Biochemist: The target is a DUF1642 domain-containing protein from Aerococcaceae, possibly just one domain of it: MGIFDLFKRKKNVKVEHENTQPTQVTEDFVGLKLSTNTLNVIEPTNEQINQAAEVAINAFDEFVLLEWRSQGGQFAFIQGIGFGTSYRLEYAPIGSQAGYAYVVEGVSLEDAQSYFFEFAEQHKVNFDASWQWQAIV

The starting antibody Fv, numbered sequentially along each chain, is: VH: EVQLVESGGGLVQPGRSLRLSCAASGFDFGVYIMHWVRQAPGKGLEWVSGIVSVDGITDYADSVKGRFTISRDNAKNSLYLQMNSLRAEDTALYYCAKAGPYYLAIGNALEYWGQGTLVTVSS VL: DIQMTQSPSSLSASVGDRVTITCRASQSIRFRLNWFQHKPGKAPKLLIYGANNLQSGVPSRFSGSGSGTDFTLTISSLQPEDFATYYCQQDGYGLIITFGQGTKLEIK

Here is the predicted structure of the unmutated complex.
């Protein structure tokens, strides 16, 4: 009940003013990074991830990006791209070939948030046969 | 610190070939989209080619398609442009440029550029 | 093919002036529009990405606006170091990039 009450306060979402590209890896971060069109947050909270997902689902080309980088330089990401009432999800596990990801479409907000939480905690997601490995450029 | 250093430019005759190289450092090269952009004397910027991976996710401007081949070697952090059947209109300063990661939804902004290598195609 | 048309092609202005440069796409590119500054003898420099996001290290007097087909770069108070050629660039269609023809900004 509590997290859905935040949906009614979209206009009050705090906008980060940092003048850095939200998805650039050249800043050499370690850990988890959340990016949207307006946010760039290192080590985001679950509430920040949920709020970003609630905003981004509503329009085309809005997105939620979670990137993870280990101290050893391993890298993975999951991204949700909004389609009005559903997400397209793109997931690249550690060691993925550049230009490719596992893709699934038509994902509800609730299911997308569950995948984002799984990635935030474990830096990987369990996915099924409906996800298709394909070029995403 | 991101650095891109182009090399391999020079004076060549029409119809000949030249290979440009770009040495990259300061970032995880393999996840980033790379481009070649050129500027002919007195002209504006013209995109030449882009590449995502070694498996042939590439594209080219119509003016160079079929003559130029972009490639990369991620183990060597290097980007290449093989230029065949060169013409006088290929005379330009050639820039190596780094875009964002291949997965960026916001687009493919060319964040970092090299200083360029000059190619002169002249009889 | 998407054409990018900048206006004006050249512009004279004084230090302290407010300057606007426009860029029009031949079809919608939503907000996938970037702005570059290019000075002789230097590499192009990214100013604005995604129509209105200021690149790190770029002074706050630069701003971008627009979506769809019509975009604007604004310099709120022109400084001596701002005299350069400015390019818009679309990146909304896969790997293909298109630059505008450039706008040369000269000191008056």
């Amino acid at each position: 009940m509590g997290i859905f009450d935040l949906f009614k306060r979209k206009k009050n979402v705090k906008v980060e003013h940092e003048n850095t590209q939200p998805t650039q890896v050249t800043e050499d971060f370690v850990g988890l990074k959340l990016s949207t069109n307006t946010l760039n947050v290192i080590e985001p909270t679950n509430e920040q991830i949920n709020q970003a997902a609630e905003v981004a689902i509503n329009a085309f080309d809005e997105f939620v990006l979670l990137e993870w980088r280990s101290q050893g330089g391993q890298f993975a990401f999951i991204q949700g791209i909004g389609f009005g009432t559903s997400y397209r999800l793109e997931y690249a596990p550690i060691g993925s070939q550049a230009g490719y990801a596992y893709v699934v479409e038509g994902v509800s907000l609730e299911d997308a948030q569950s995948y984002f939480f799984e990635f935030a905690e474990q830096h990987k997601v369990n996915f099924d046969a409906s996800w298709q490995w394909q070029a995403i450029v | 610190e991101v650095q891109l250093v182009e090399s391999g430019g020079g004076l060549v005759q029409p119809g000949r070939s030249l290979r440009l190289s770009c040495a990259a450092s300061g970032f995880d090269f393999g996840v980033y989209i790379m481009h070649w952009v050129r500027q002919a004397p007195g002209k504006g910027l013209e995109w030449v080619s882009g590449i995502v991976s070694v498996d042939g996710i590439t594209d080219y401007a119509d003016s160079v398609k079929g003559r130029f081949t972009i490639s990369r070697d991620n183990a060597k952090n290097s980007l290449y442009l093989q230029m065949n059947s060169l013409r006088a209109e290929d005379t330009a300063l050639y820039y190596c440029a780094k875009a964002g990661p291949y997965y960026l939804a916001i687009g493919n902004a060319l964040e970092y550029w090299g200083q360029g290598t000059l190619v002169t195609v002249s009889s | 093919d998407i054409q990018m048309t900048q206006s004006p092609s050249s512009l004279s202005a004084s230090v302290g002036d407010r300057v606007t440069i426009t860029c029009r796409a031949s079809q919608s590119i939503r907000f996938r529009l970037n702005w570059f500054q290019h000075k002789p003898g230097k590499a192009p420099k990214l100013l604005i990405y995604g129509a209105n996001n200021l690149q790190s290290g770029v002074p706050s007097r630069f701003s971008g606006s627009g979506s769809g087909t019509d975009f604007t770069l604004t310099i709120s108070s022109l400084q001596p170091e701002d005299f350069a050629t400015y390019y818009c660039q679309q990146d909304g269609y896969g790997l293909i990039i298109t630059f505008g023809q450039g706008t040369k900004l000269e000191i008056k």

Structural biologist: All structures and outcomes here are computed predictions, with no experimental measurement behind them.

Biochemist: What does heavy-chain V52D do?

Structural biologist: It ranks far worse than the starting design. This CDR-H2 valine rests against the target's A98 and V137, and with aspartate there is no reliable pose. A charged group probably pays too much to shed water beside those nonpolar side chains.

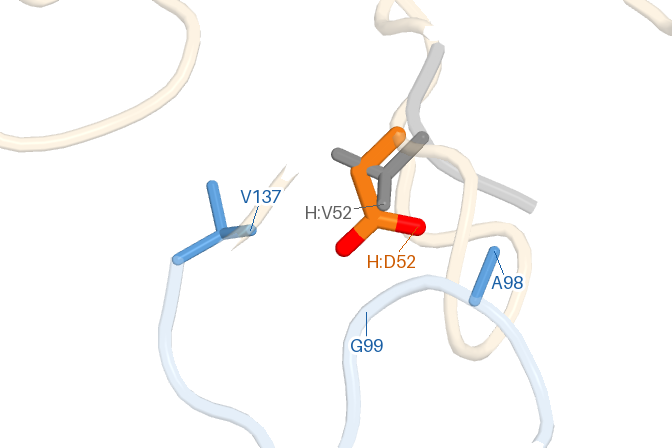
Heavy-chain V52D laid onto the earlier pose by target A98, G99 and V137, with the old side chain gray, the new one orange and target residues blue. These views use one predicted model apiece and draw its polar contacts as dashes; the discussion ignores those that don't recur across predictions.

Biochemist: And heavy-chain D28G, in CDR-H1?

Structural biologist: The calculation strongly disfavors it. The aspartate forms a salt bridge with target R69, and the variant has no dependable placement. Glycine removes the charge and may also loosen the loop.

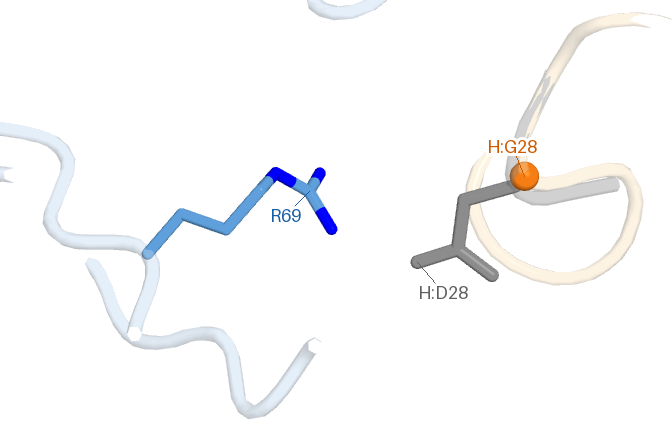
Heavy-chain D28G laid onto the earlier pose, with target R69.

Biochemist: How about heavy-chain K98Y?

Structural biologist: That also ranks far worse. The lysine only grazes target T26, so its contacts hardly explain why the pose becomes uncertain. It sits at the base of CDR-H3, where a bulky ring might disturb the loop.

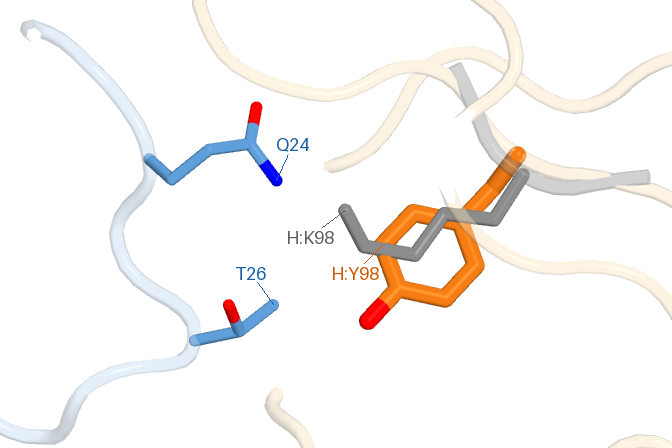
Heavy-chain K98Y laid onto the earlier pose, near target Q24 and T26.

Biochemist: What happens with heavy-chain A105L?

Structural biologist: It ranks better and becomes the working design. Alanine at this CDR-H3 position touches target F63, while leucine also reaches Q79 and I81, apparently filling spare room. The pose shifts too: heavy-chain L104 meets target Q24, while light-chain R30 and L95 lose close contact with target D61 and V137, respectively.

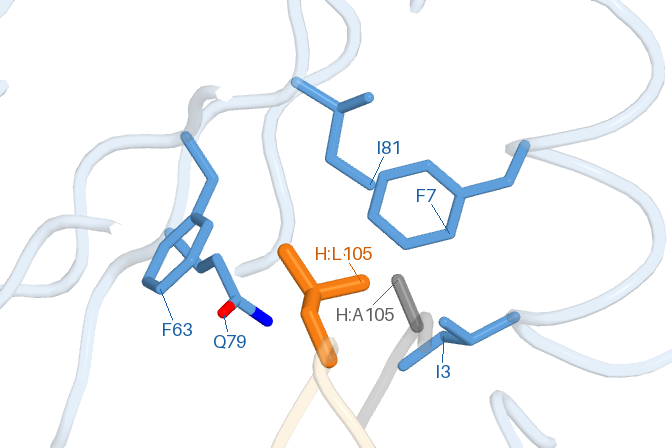
Heavy-chain A105L among target I3, F7, F63, Q79 and I81.

Biochemist: What about heavy-chain F27V + I57V + G107I with light-chain Y49T?

Structural biologist: The set ranks far below the working design. Heavy-chain I57 lies against target G99, Y100 and V137, and light-chain Y49 against T23, while the other two positions only skim the target. None of the replacements keeps a steady contact, and the shifted pose loses the salt bridge to target R69. No single mutation can be blamed.

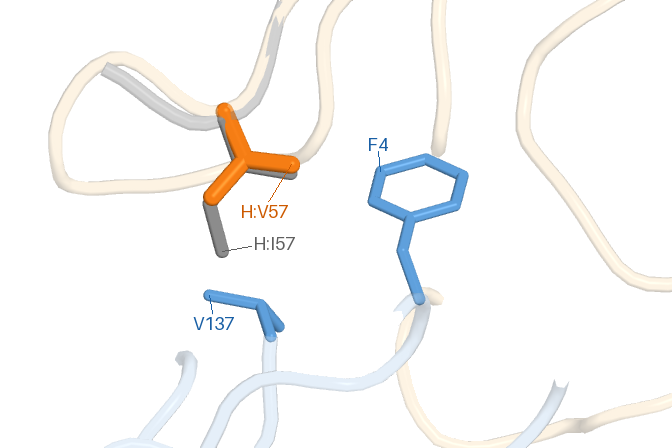
Heavy-chain I57V, with the old binder laid onto the new pose, near target F4 and V137.

Biochemist: And heavy-chain I57R alone?

Structural biologist: It is heavily disfavored. Isoleucine's contacts with target G99, Y100 and V137 give way to an unresolved pose. A flexible, charged side chain seems poorly suited to that largely nonpolar patch.

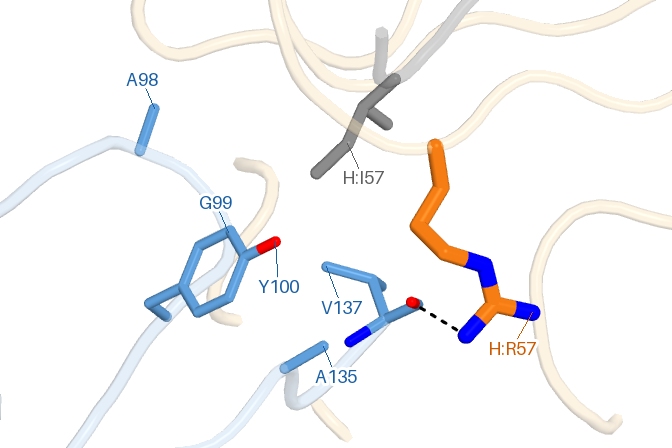
Heavy-chain I57R beside target A98, G99, Y100, A135 and V137.

Biochemist: How does heavy-chain L105K fare?

Structural biologist: The calculation favors it, so it joins the working design. Leucine touches target F63, Q79 and I81. In a shifted pose, lysine keeps I81 and adds a salt bridge to E90 and a hydrogen bond to the I136 backbone. Its hydrocarbon stem probably does part of leucine's job while the charged tip reaches polar partners.

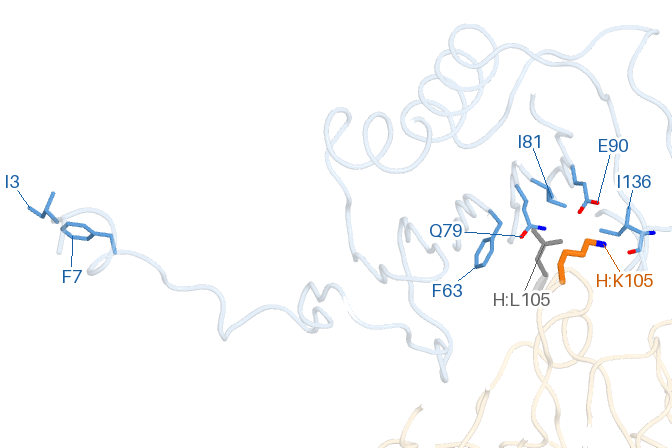
Heavy-chain L105K with target F63, Q79, I81, E90 and I136.

Biochemist: With that lysine in place, what does heavy-chain I57R do?

Structural biologist: Again it ranks far worse. Arginine touches target V137 and hydrogen-bonds to its backbone, but gives up G99 and Y100. The pose moves, and heavy-chain Y102 loses its hydrogen bond to the target's Y100 backbone. The new bond apparently cannot repay those losses.

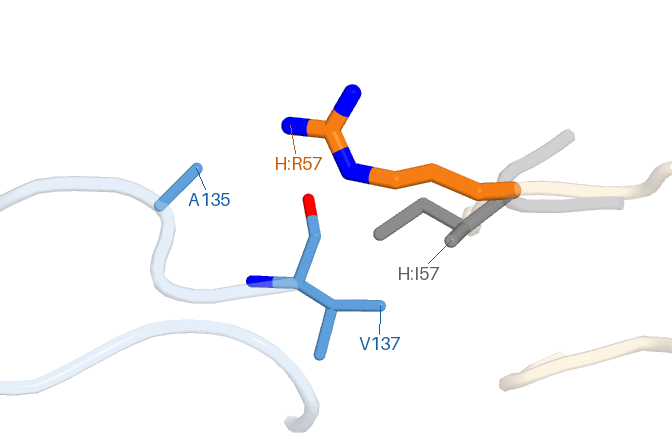
Heavy-chain I57R, with the old binder laid onto the new pose, beside target A135 and V137.

Biochemist: And heavy-chain I57T?

Structural biologist: Threonine is strongly disfavored as well. Of isoleucine's partners, it merely brushes target V137, and the altered pose loses the salt bridge to target R69. Being shorter and more polar, it probably cannot cover the patch.

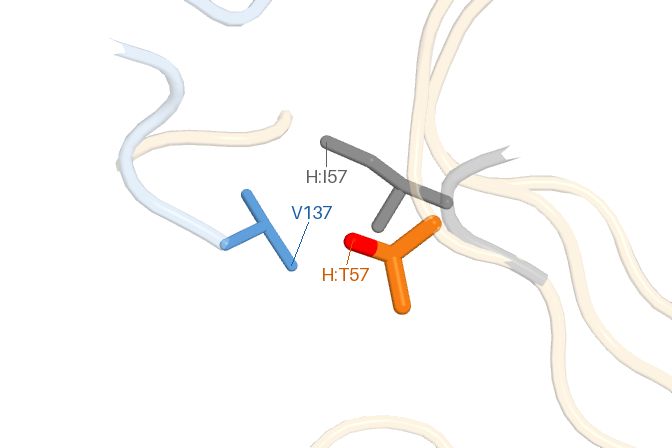
Heavy-chain I57T, with the old binder laid onto the new pose, near target V137.

Biochemist: What comes of heavy-chain I106F?

Structural biologist: A far worse ranking. This CDR-H3 isoleucine leans on target F63, whereas phenylalanine finds no lasting contact and the binder shifts. Both are hydrophobic, so shape is the likelier problem.

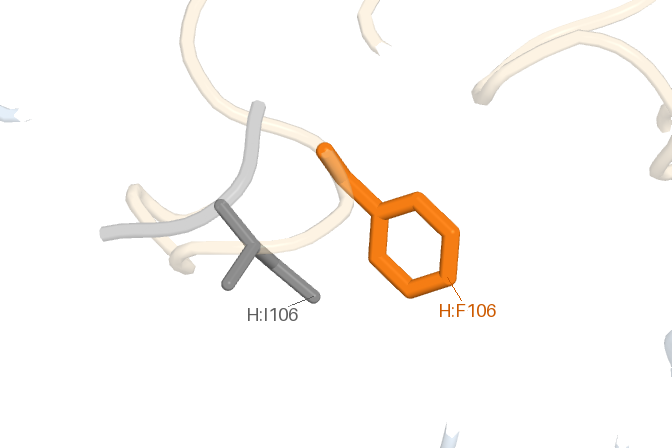
Heavy-chain I106F, with the old binder laid onto the new pose and no target residue close enough to draw.

Biochemist: How about heavy-chain D28F + D55V + Y102H with light-chain Q55F?

Structural biologist: Together they rank far worse, with no trustworthy pose. Heavy-chain D28 pairs with target R69, and heavy-chain D55 hydrogen-bonds to Q97. Heavy-chain Y102 nestles among target F77, A98, G99, I136 and V137, while light-chain Q55 only grazes T26. Removing both carboxylates and shrinking the ring could each hurt, but their effects cannot be separated.

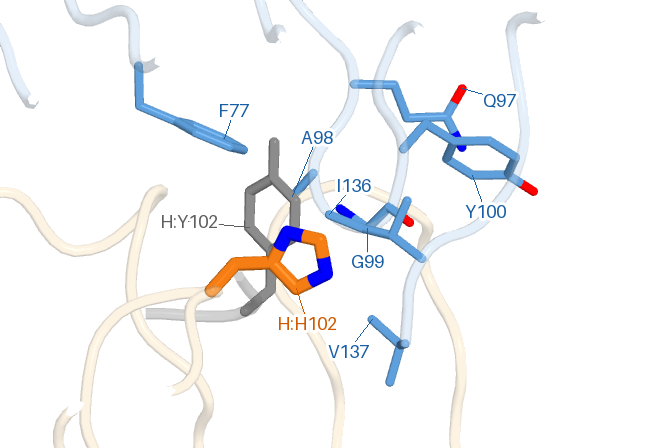
Heavy-chain Y102H laid onto the earlier pose, among target F77, Q97, A98, G99, Y100, I136 and V137.

Biochemist: And light-chain S56P?

Structural biologist: It ranks about the same, and the working design keeps serine. Neither residue engages the target consistently, which may be why this CDR-L2 position tolerates the swap.

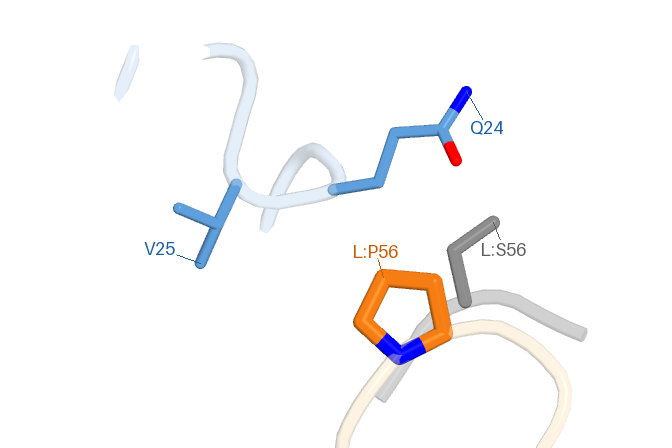
Light-chain S56P near target Q24 and V25.

Biochemist: What about heavy-chain F27R + V31L + I57F + Y102W?

Structural biologist: This variant ranks better and becomes the working design. Heavy-chain F57 keeps isoleucine's partners and adds target A135. Heavy-chain W102 keeps tyrosine's nonpolar contacts and lies against target Y100 instead of hydrogen-bonding to its backbone. Heavy-chain L31 touches target F75 as valine does, and heavy-chain R27 skims target D28 to V30 and the stretch around R69.

As the pose adjusts, heavy-chain Y32 gains a hydrogen bond to target R69 and heavy-chain P101 meets V25, though heavy-chain K105 loses its bond to I136. The larger rings plausibly cover more nonpolar surface, but the credit belongs to the set.

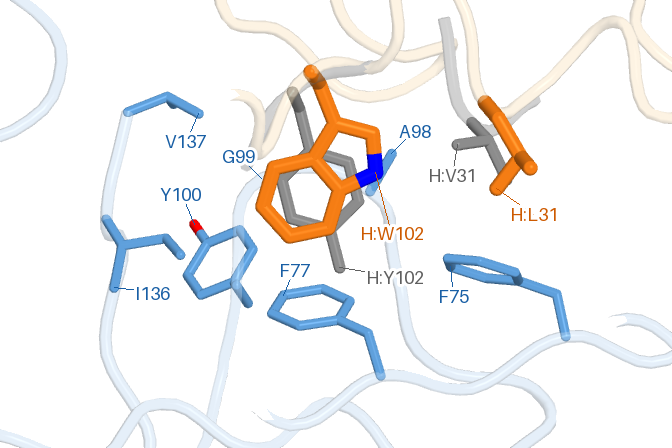
Heavy-chain Y102W and V31L with target F75, F77, A98, G99, Y100, I136 and V137.

Biochemist: And heavy-chain R27F with light-chain F31L + G50L + N53Q?

Structural biologist: That ranks worse and is not kept. Phenylalanine reduces arginine's broad, light contact to a brush with target D28. Light-chain positions 31 and 50 have no steady contact before or after, and light-chain Q53 just reaches target Q21 and P22. The shifted pose loses heavy-chain Y32's bond to R69 and heavy-chain P101's contact with V25. Arginine may support that arrangement, but the light-chain mutations could also be responsible.

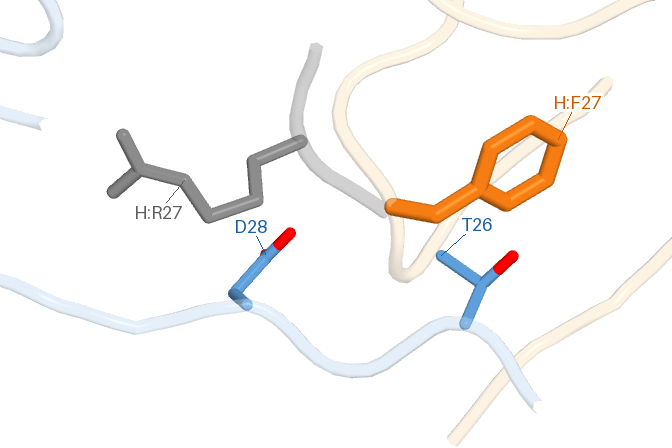
Heavy-chain R27F, with the old binder laid onto the new pose, near target T26 and D28.

Biochemist: Which design comes out best overall?

Structural biologist: The one with heavy-chain F27R + V31L + I57F + Y102W + A105K and the original light chain. It ranks far better than the start, with a confidently predicted interface: VH: EVQLVESGGGLVQPGRSLRLSCAASGRDFGLYIMHWVRQAPGKGLEWVSGIVSVDGFTDYADSVKGRFTISRDNAKNSLYLQMNSLRAEDTALYYCAKAGPWYLKIGNALEYWGQGTLVTVSS VL: DIQMTQSPSSLSASVGDRVTITCRASQSIRFRLNWFQHKPGKAPKLLIYGANNLQSGVPSRFSGSGSGTDFTLTISSLQPEDFATYYCQQDGYGLIITFGQGTKLEIK

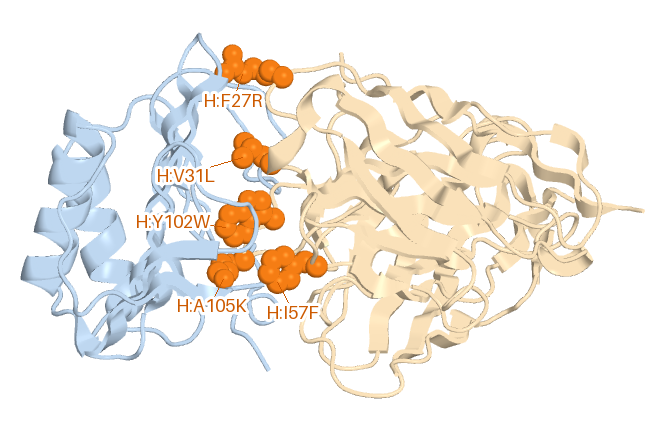
The final complex, target pale blue and binder pale orange, with side chains that differ from the start as orange spheres.

Biochemist: So what does this target want from a binder?

Structural biologist: The predictions favor hydrophobic cover from heavy-chain positions 52, 57 and 102 over target A98 to Y100 and A135 to V137. That means valine at 52, isoleucine or phenylalanine at 57 and a large aromatic at 102, with F57 and W102 supported only as part of a set. At heavy-chain 105 they favor a long side chain, especially lysine reaching target E90, beside an isoleucine at 106 against target F63.

They also favor keeping heavy-chain D28 paired with target R69. Heavy-chain Y103, hydrogen-bonded to target E67 and lying against F75 and F77, and light-chain R30, paired with target D61, both persist in the final model, though neither is varied.

On the heavy chain, the predictions argue against aspartate at 52, arginine or threonine at 57, glycine at 28, tyrosine at 98 and phenylalanine at 106. Added charge is favored where it finds an opposite charge and disfavored on the nonpolar patch.